# Side-chain replacements in a minibinder against an ImmA/IrrE family metallo-endopeptidase

Target, the metallo-endopeptidase: MTENNSEIMNWLLNYAFDNGISLLFMRLDPYTPPATNVHTKRILMNNNWHNKDELPMQFAHEIGHVMLEQESSGLLYYTPSKFGMEFEANKYAVNLLLPFYMEDKESQQVNMYDFMDCFSVPYHLEEAVTEAIRNY

Starting binder, 73 residues: NELYEVVAIISKSDQEFAKKALEEVREVVKKDPDGSYEVNYIDGKIVFVKAYLEEENADKLRKLLIELDLSLQ

In silico complex, binder last:
């Protein structure tokens, strides 16, 4: 991802910082996903992730877990959460990222799938993206 | 040979973690002849710590920071 992706990551970093969230950004195996400790408000991100274009969505998603106070069963650091929690965290992430897509567009220029491709939003979130665009 | 980066961006409200994390970083870097670290402050609070370390030491620091995180819950 180019200059725009760096701007988005910086905005997300400031957002996390302003909301009491700390970030550990480390070189891990290329396929090790990010993780969150919701109790401590600390997010682990992999700066060696195999697809750098996915980093903004990954970070926004983990921020969603913290902001929505989504505890998994037990206090397992970096454990995947339940399906409903993942869906709500994805919605949170979409709403964080959507302004970056929308701010320079007229209504007729808006394309849901273009946004999802640009920001690596999973295809099963079509309804969440539709709702976010409607409510924008 | 290859240096690995470990970065912590730390909330102003998380200073107990920040201070202990910096201590861990300093101890690991001291034992790494090619290692270095950087720290930034805002309003006298630690908000950024970055270490450059050989692979073995970067792995050690990663484990220490995760252990620290869990111990401060």
């Amino acid at each position: 991802m180019t200059e725009n992706n760096s701007e988005i990551m910086n905005w997300l970093l400031n957002y996390a910082f302003d909301n009491g969230i700390s970030l550990l950004f480390m070189r891990l195996d290329p396929y090790t996903p990010p993780a969150t400790n919701v109790h401590t408000k600390r997010i682990l991100m992999n700066n060696n992730w195999h697809n750098k274009d996915e980093l903004p969505m990954q970070f926004a998603h983990e921020i969603g877990h913290v902001m929505l106070e989504q505890e998994s069963s037990g206090l397992l650091y970096y454990t995947p959460s339940k399906f409903g929690m993942e869906f709500e965290a994805n919605k949170y992430a979409v709403n964080l990222l959507l302004p970056f897509y929308m701010e320079d567009k007229e209504s007729q220029q808006v394309n849901m799938y273009d946004f999802m491709d640009c920001f690596s939003v999973p295809y099963h979130l079509e309804e969440a993206v539709t709702e976010a665009i409607r409510n924008y | 040979n290859e240096l690995y980066e470990v970065v912590a961006i730390i909330s102003k409200s998380d200073q107990e973690f920040a201070k202990k994390a910096l201590e861990e970083v300093r101890e690991v870097v001291k034992k790494d002849p090619d290692g270095s670290y950087e720290v930034n402050y805002i309003d006298g609070k630690i908000v950024f710590v970055k270490a450059y370390l050989e692979e073995e030491n970067a792995d050690k620091l990663r484990k220490l920071l995760i252990e620290l995180d869990l111990s401060l819950q």

The site centred on the target strand from Ser22 to Met26. The binder's first strand paired with it, Val7 and Ile9 making backbone hydrogen bonds to target Phe25 and Leu23. On one side, binder Ile9 and Val47 met Leu13 and Phe17 of a target helix. On the other, the binder's own Phe17 lay against target Leu24 and Arg42, and its second helix covered target Met26. Binder Asp14 and Asp69 both formed salt bridges with that arginine.

All structures and outcomes here were computed by structure prediction, and no binding was measured.

## The paired strand and the surface around target Arg42

The first mutant, I9Y/D69E/Q73Y, ranked about level with the start, which remained the running best. Binder Tyr9 kept the isoleucine's contacts and also reached target Phe17 and Phe25. Glu69 preserved most of the aspartate's polar contacts, while Tyr73 only grazed target Thr40, where the glutamine had packed. Binder Glu55 gained a salt bridge to target Arg27, but the additions brought no net predicted benefit.

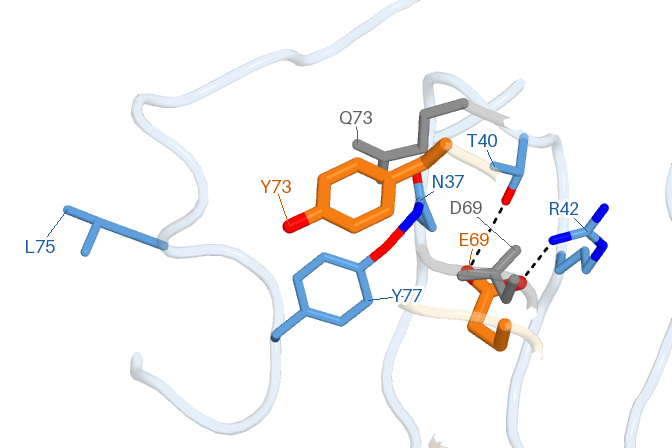
D69E and Q73Y near target Asn37, Thr40 and Arg42, with old side chains gray, new ones orange and target residues blue. The close-ups each come from a single predicted structure, whose polar contacts are dashed; the text follows the consensus of the predictions, so the two can differ.

F17M/L70R was far less likely to bind, by the model. Phe17, in the binder's first helix, had rested on target Leu24 and Arg42, whereas Leu70 had only brushed target Tyr77. The mutant could not be placed reliably, so its contacts were unknown. A flexible methionine may have been a poor substitute for a flat ring, though the new charge at 70 could also have mattered.

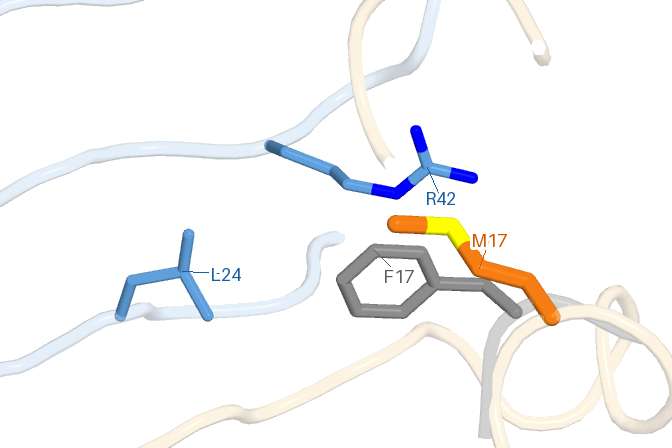
F17M laid onto the earlier design's pose, beside target Leu24 and Arg42.

V7T/S11A brought a large predicted gain and became the running best. Binder Thr7 kept the backbone bond to target Phe25, and Ala11, like the serine, sat against target Gly20 with a backbone bond to Ser22. These unchanged contacts did not explain the gain. Threonine suits strands, and alanine has no hydroxyl to strip of water, so either might have contributed.

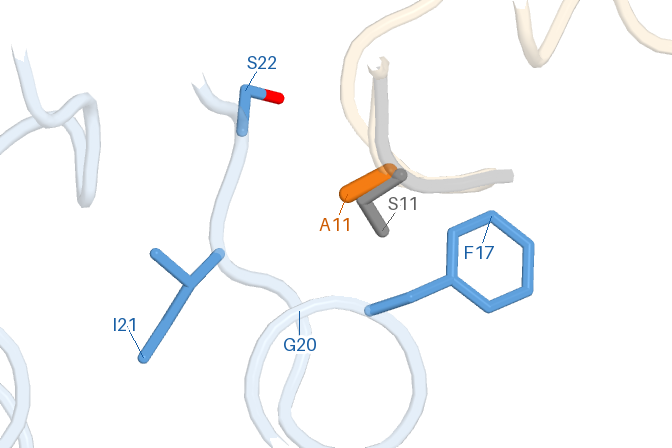
S11A beside target Gly20, Ile21 and Ser22.

With F17T/D69N, the modelled interaction got much weaker, and no dependable complex emerged. The replacements removed both the binder ring that had lain against target Leu24 and Arg42 and a negative charge that had paired with the arginine. Weakening two partners of one target residue was a plausible cause, although their shares could not be separated.

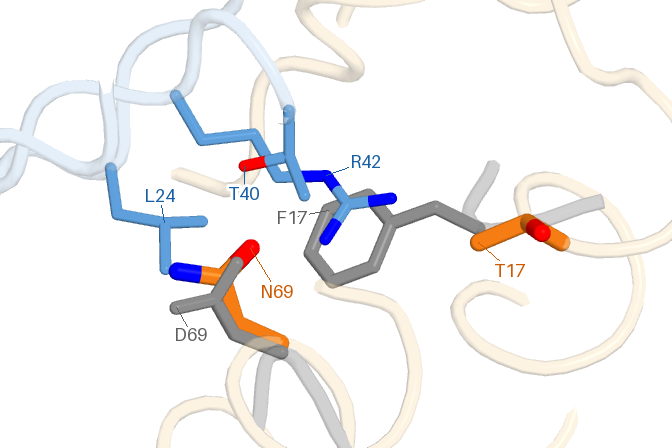
F17T and D69N laid onto the earlier pose, with target Leu24, Thr40 and Arg42.

## The binder's first strand, its following loop and their neighbours

V6W/A11Y/V47M ranked far worse. Binder Val6 had packed against target Met26, Ala11 against Gly20, and Val47, from the third strand, against target Phe17. All three became larger, and the model no longer settled on a binding position. Crowding seemed likely, but could not be traced to any one replacement.

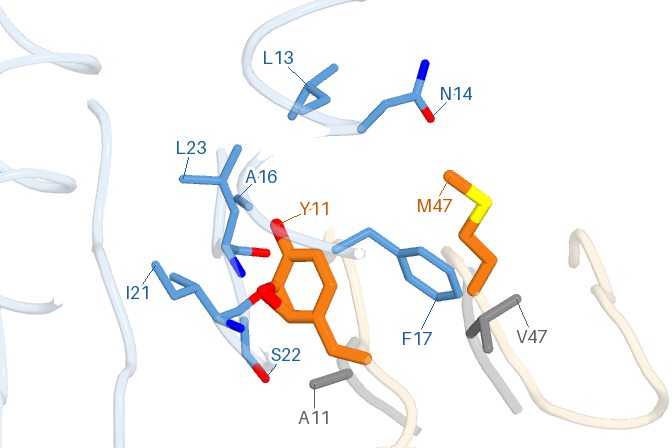
A11Y and V47M near target Leu13, Phe17, Ile21 and Leu23.

A11S/K12P/I42E was a predicted loss. Binder Ser11 retained the contacts with target Gly20 and Ser22, Pro12 met target Phe17 as the lysine had, and position 42 still only skimmed that ring. Binder Gln73 even gained packing against target Asn37 and His39. The contacts offered no clear cause; the restored hydroxyl, a stiffer loop or the new charge could each have hurt.

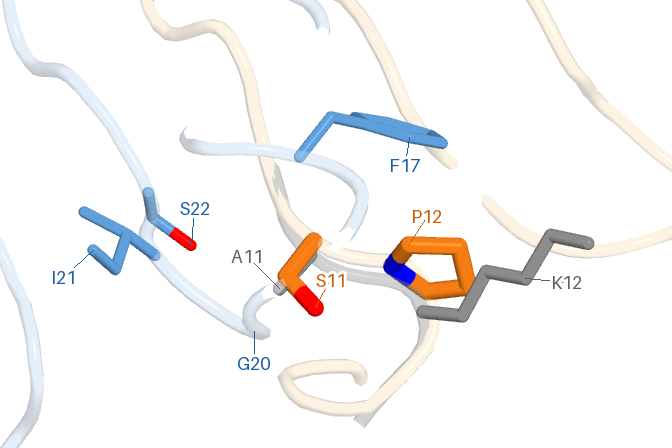
A11S and K12P beside target Phe17, Gly20, Ile21 and Ser22.

The model rated V6N/F17I much less likely to bind and gave it no trustworthy placement. Asparagine put a polar amide where binder Val6 had touched target Met26. Isoleucine kept binder position 17 hydrophobic, but its branched shape may not have covered target Leu24 and Arg42 as the ring had.

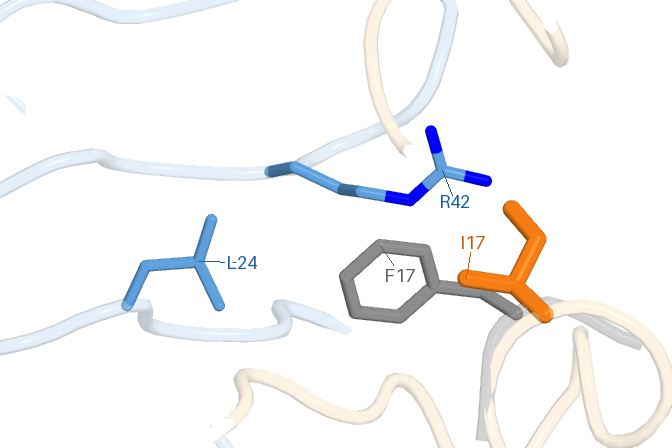
F17I superimposed on the earlier pose, next to target Leu24 and Arg42.

I9Y/I10F strengthened the modelled interaction and was carried forward with Thr7 and Ala11. Binder Tyr9 again extended the packing from target Leu13 and Leu23 to Phe17 and Phe25, while Phe10 stayed as marginal as the isoleucine. Binder Glu5 gained a backbone bond to target Asn47, and Lys12 left target Phe17. An aromatic ring suited this hydrophobic patch, but tyrosine had also appeared in the neutral first mutant, so it could not take sole credit.

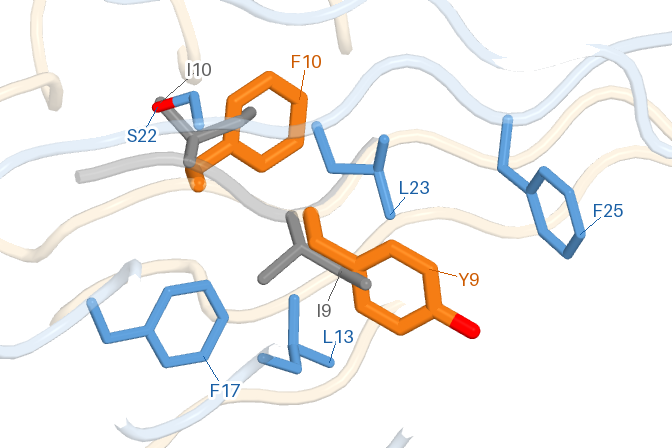
I9Y and I10F with target Leu13, Phe17, Ser22, Leu23 and Phe25.

## The binder's second helix and the strand alongside it

Y9E/D69L ranked worse than the new running best. Binder Glu9 held the backbone bond to target Leu23 but lost all the tyrosine's packing. Leu69 lay against target Leu24, Arg42 and Leu44 and had a backbone bond to Asn37, but gave up the salt bridge and the bond to Thr40. The binder shifted, losing contacts with target Arg27, Leu28 and Asn47. The new packing apparently did not repay these losses.

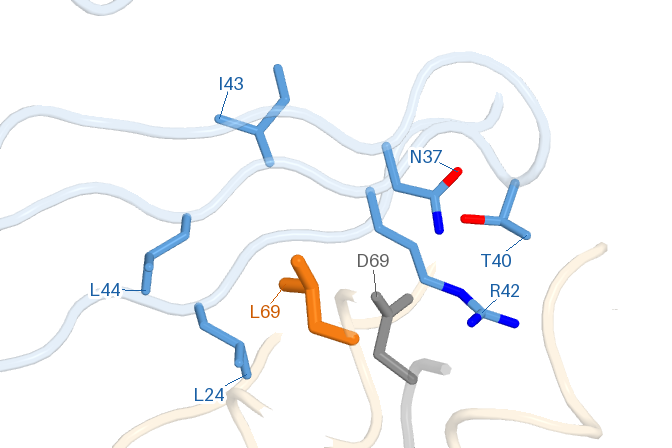
D69L among target Leu24, Asn37, Thr40, Arg42 and Leu44.

E5P/R62A/L70S gave a predicted gain, and all three replacements joined the running best. Binder Pro5 kept the backbone bond to target Asn47. Ala62 still touched target Met26 but lacked the arginine's reach to Leu28, and Ser70 lost the leucine's faint contact with target Asn37. Binder Ile66 now packed against target Met26 and Leu44. Smaller side chains may have let the helix settle, or proline may have steadied the strand.

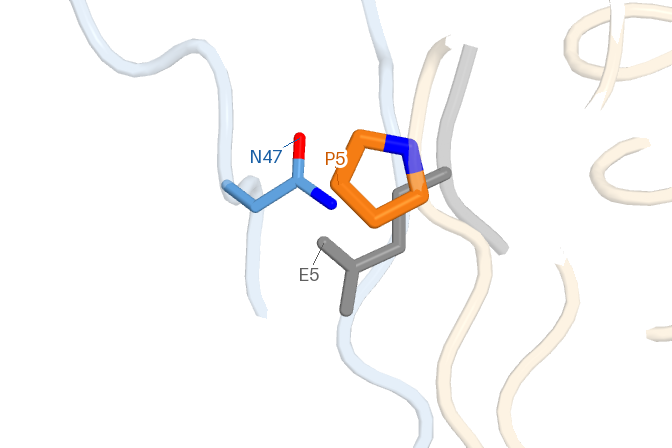
E5P beside target Asn47.

Y9W/D59W/Q73T left the ranking essentially unchanged and was not kept. Binder Trp9 met target Leu13 and Leu23 but lost the tyrosine's contact with Phe17. Trp59 exchanged a salt bridge to target Arg27 for glancing contacts, position 73 stayed peripheral, and binder Ile66 came off target Met26. The model thus seemed to tolerate another aromatic at 9 and the loss of that salt bridge.

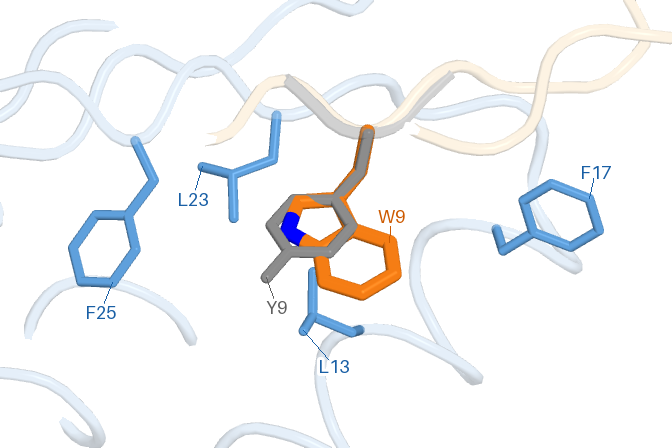
Y9W with target Leu13, Phe17, Leu23 and Phe25.

## The binder's first helix and the loop before it

E16K/V49I also made no appreciable predicted difference, so the running best stood. Neither binder position, in the first helix and third strand respectively, had a persistent target contact before or after, which probably explained why even a charge reversal was tolerated. Elsewhere, binder Leu72 gained a backbone bond to target Arg42, and Asp69 lost its bond to target Asn37.

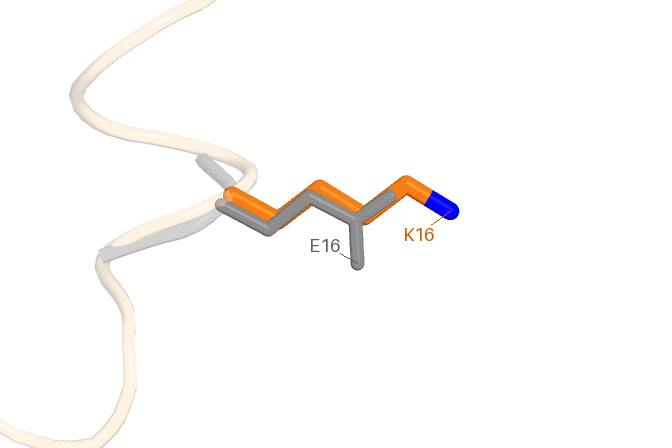
E16K, with no target residue near enough to be drawn.

A11N/F17G was expected to hurt badly, and its binding position was uncertain. Binder Ala11 had fitted against target Gly20 and Ile21, where asparagine would add bulk and polarity. Glycine removed the side chain covering target Leu24 and Arg42, and may also have loosened the binder's first helix.

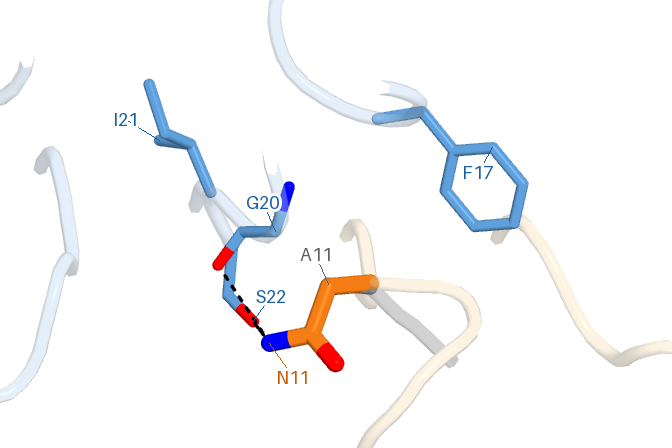
A11N near target Phe17, Gly20, Ile21 and Ser22.

Y9A/D14E produced a large predicted loss. Binder Ala9 kept the strand pairing but none of the packing against target Leu13, Phe17 and Leu23. Glu14 retained the salt bridge to target Arg42 but lost the aspartate's hydrogen bond to Ser22. Binder Asp69 also lost its bonds to target Asn37 and Thr40, and Ala11 its contact with target Ile21. Backbone pairing and matching charges were apparently not enough.

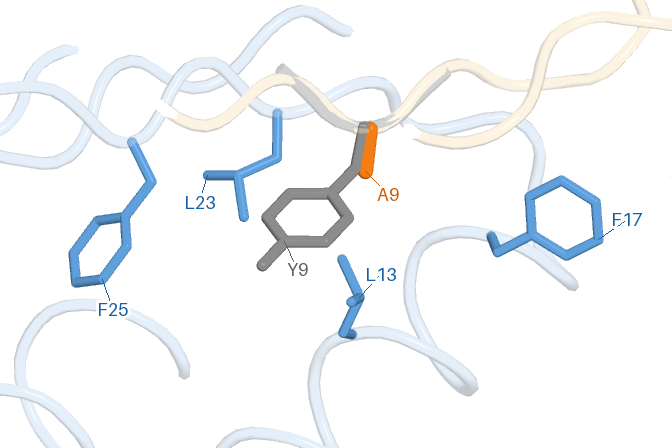
Y9A beside target Leu13, Phe17, Leu23 and Phe25.

## Around target Met26 and along the sheet

F17A/A62L ranked far worse, with no reliable geometry to inspect. Leucine might have crowded target Met26, which binder Ala62 had touched, although the long, flexible arginine had fitted there earlier. The loss of the binder's ring from target Leu24 and Arg42 was the stronger suspect, given the other mutants at position 17.

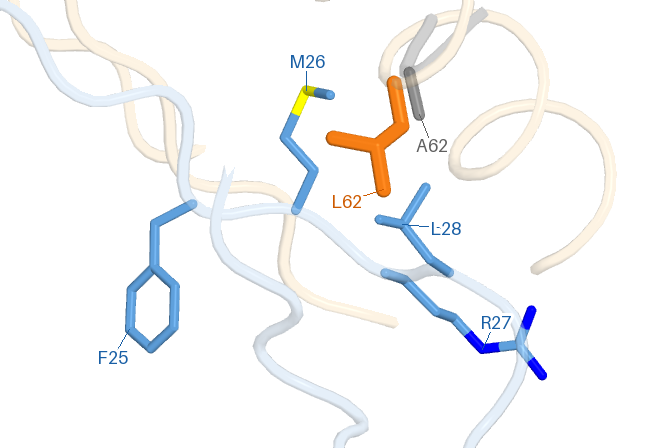
A62L laid onto the earlier pose, near target Phe25, Met26, Arg27 and Leu28.

For F10N/V47I/A62K, the modelled interaction was much weaker and the binder's placement unresolved. Binder Phe10 had made little target contact, so any harm from asparagine may have come through the binder's own fold. Ile47 added bulk where valine had met target Phe17, and Lys62 put a charge where alanine had met target Met26. Since arginine had been accommodated at 62, charge alone was an unconvincing explanation.

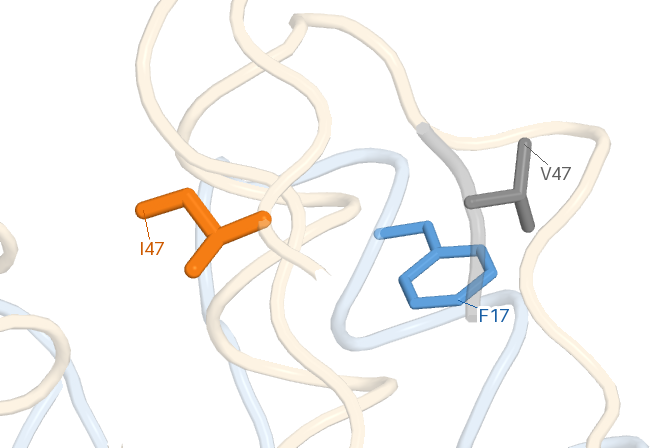
V47I superimposed on the earlier pose, beside target Phe17.

T7F/A11M/D59W was far less likely to bind, by the model. Binder Phe7 added packing to its backbone bond with target Phe25, and Trp59 lay against target Arg27 and Leu28 in place of the salt bridge. Met11 kept the contacts with target Gly20 and Ser22 but lost Ile21. Because D59W had appeared in a neutral mutant, bulk at 7 or 11 seemed the likelier cause, though the contacts hardly accounted for so large a drop.

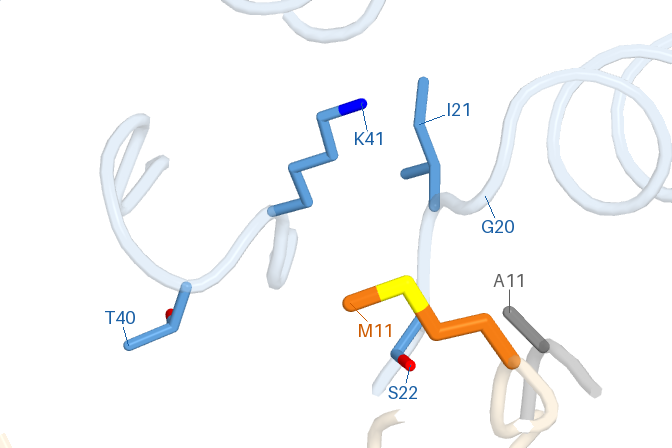
A11M with target Gly20, Ile21, Ser22, Thr40 and Lys41.

## The interface as a whole

The best design overall carried E5P/V7T/I9Y/I10F/S11A/R62A/L70S. It ranked far better than the start, and its interface was predicted with confidence.

Its sequence: NELYPVTAYFAKSDQEFAKKALEEVREVVKKDPDGSYEVNYIDGKIVFVKAYLEEENADKLAKLLIELDSSLQ

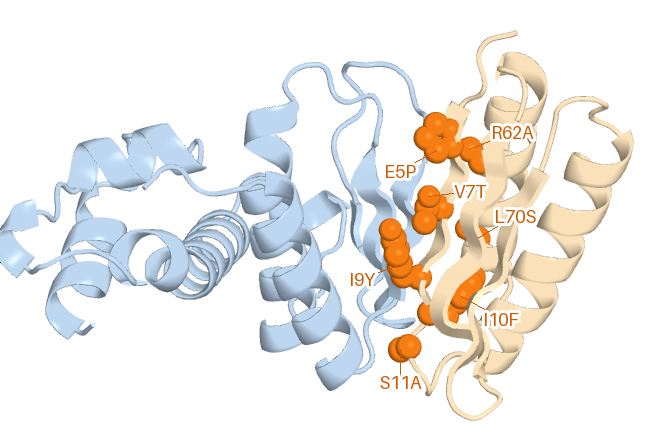
The whole final complex, with the target pale blue, the binder pale orange and side chains that differ from the start as orange spheres.

The predictions favored a binder strand paired with target Phe25 and Leu23 through positions 7 and 9. The best design had threonine at 7, an aromatic at 9 covering target Leu13, Phe17 and Leu23, and a small alanine at 11 against target Gly20 and Ile21. Aliphatic side chains completed the packing: binder Val47 on target Phe17, and binder Val6, Ala62, Leu65 and Ile66 around target Met26.

Around target Arg42, they favored phenylalanine at binder position 17 and aspartates at 14 and 69, which combined salt bridges with hydrogen bonds to target Ser22, Asn37 and Thr40. Glutamate appeared tolerable at 69. Binder Glu55 and Asp59 paired with target Arg27, though the bridge from 59 seemed dispensable.

The predictions argued against replacing binder Phe17, enlarging position 11, putting a small or charged residue at 9, or removing the charge at 69. Each of these preferences was inferred from mutants with several replacements, so none was established for a single residue alone.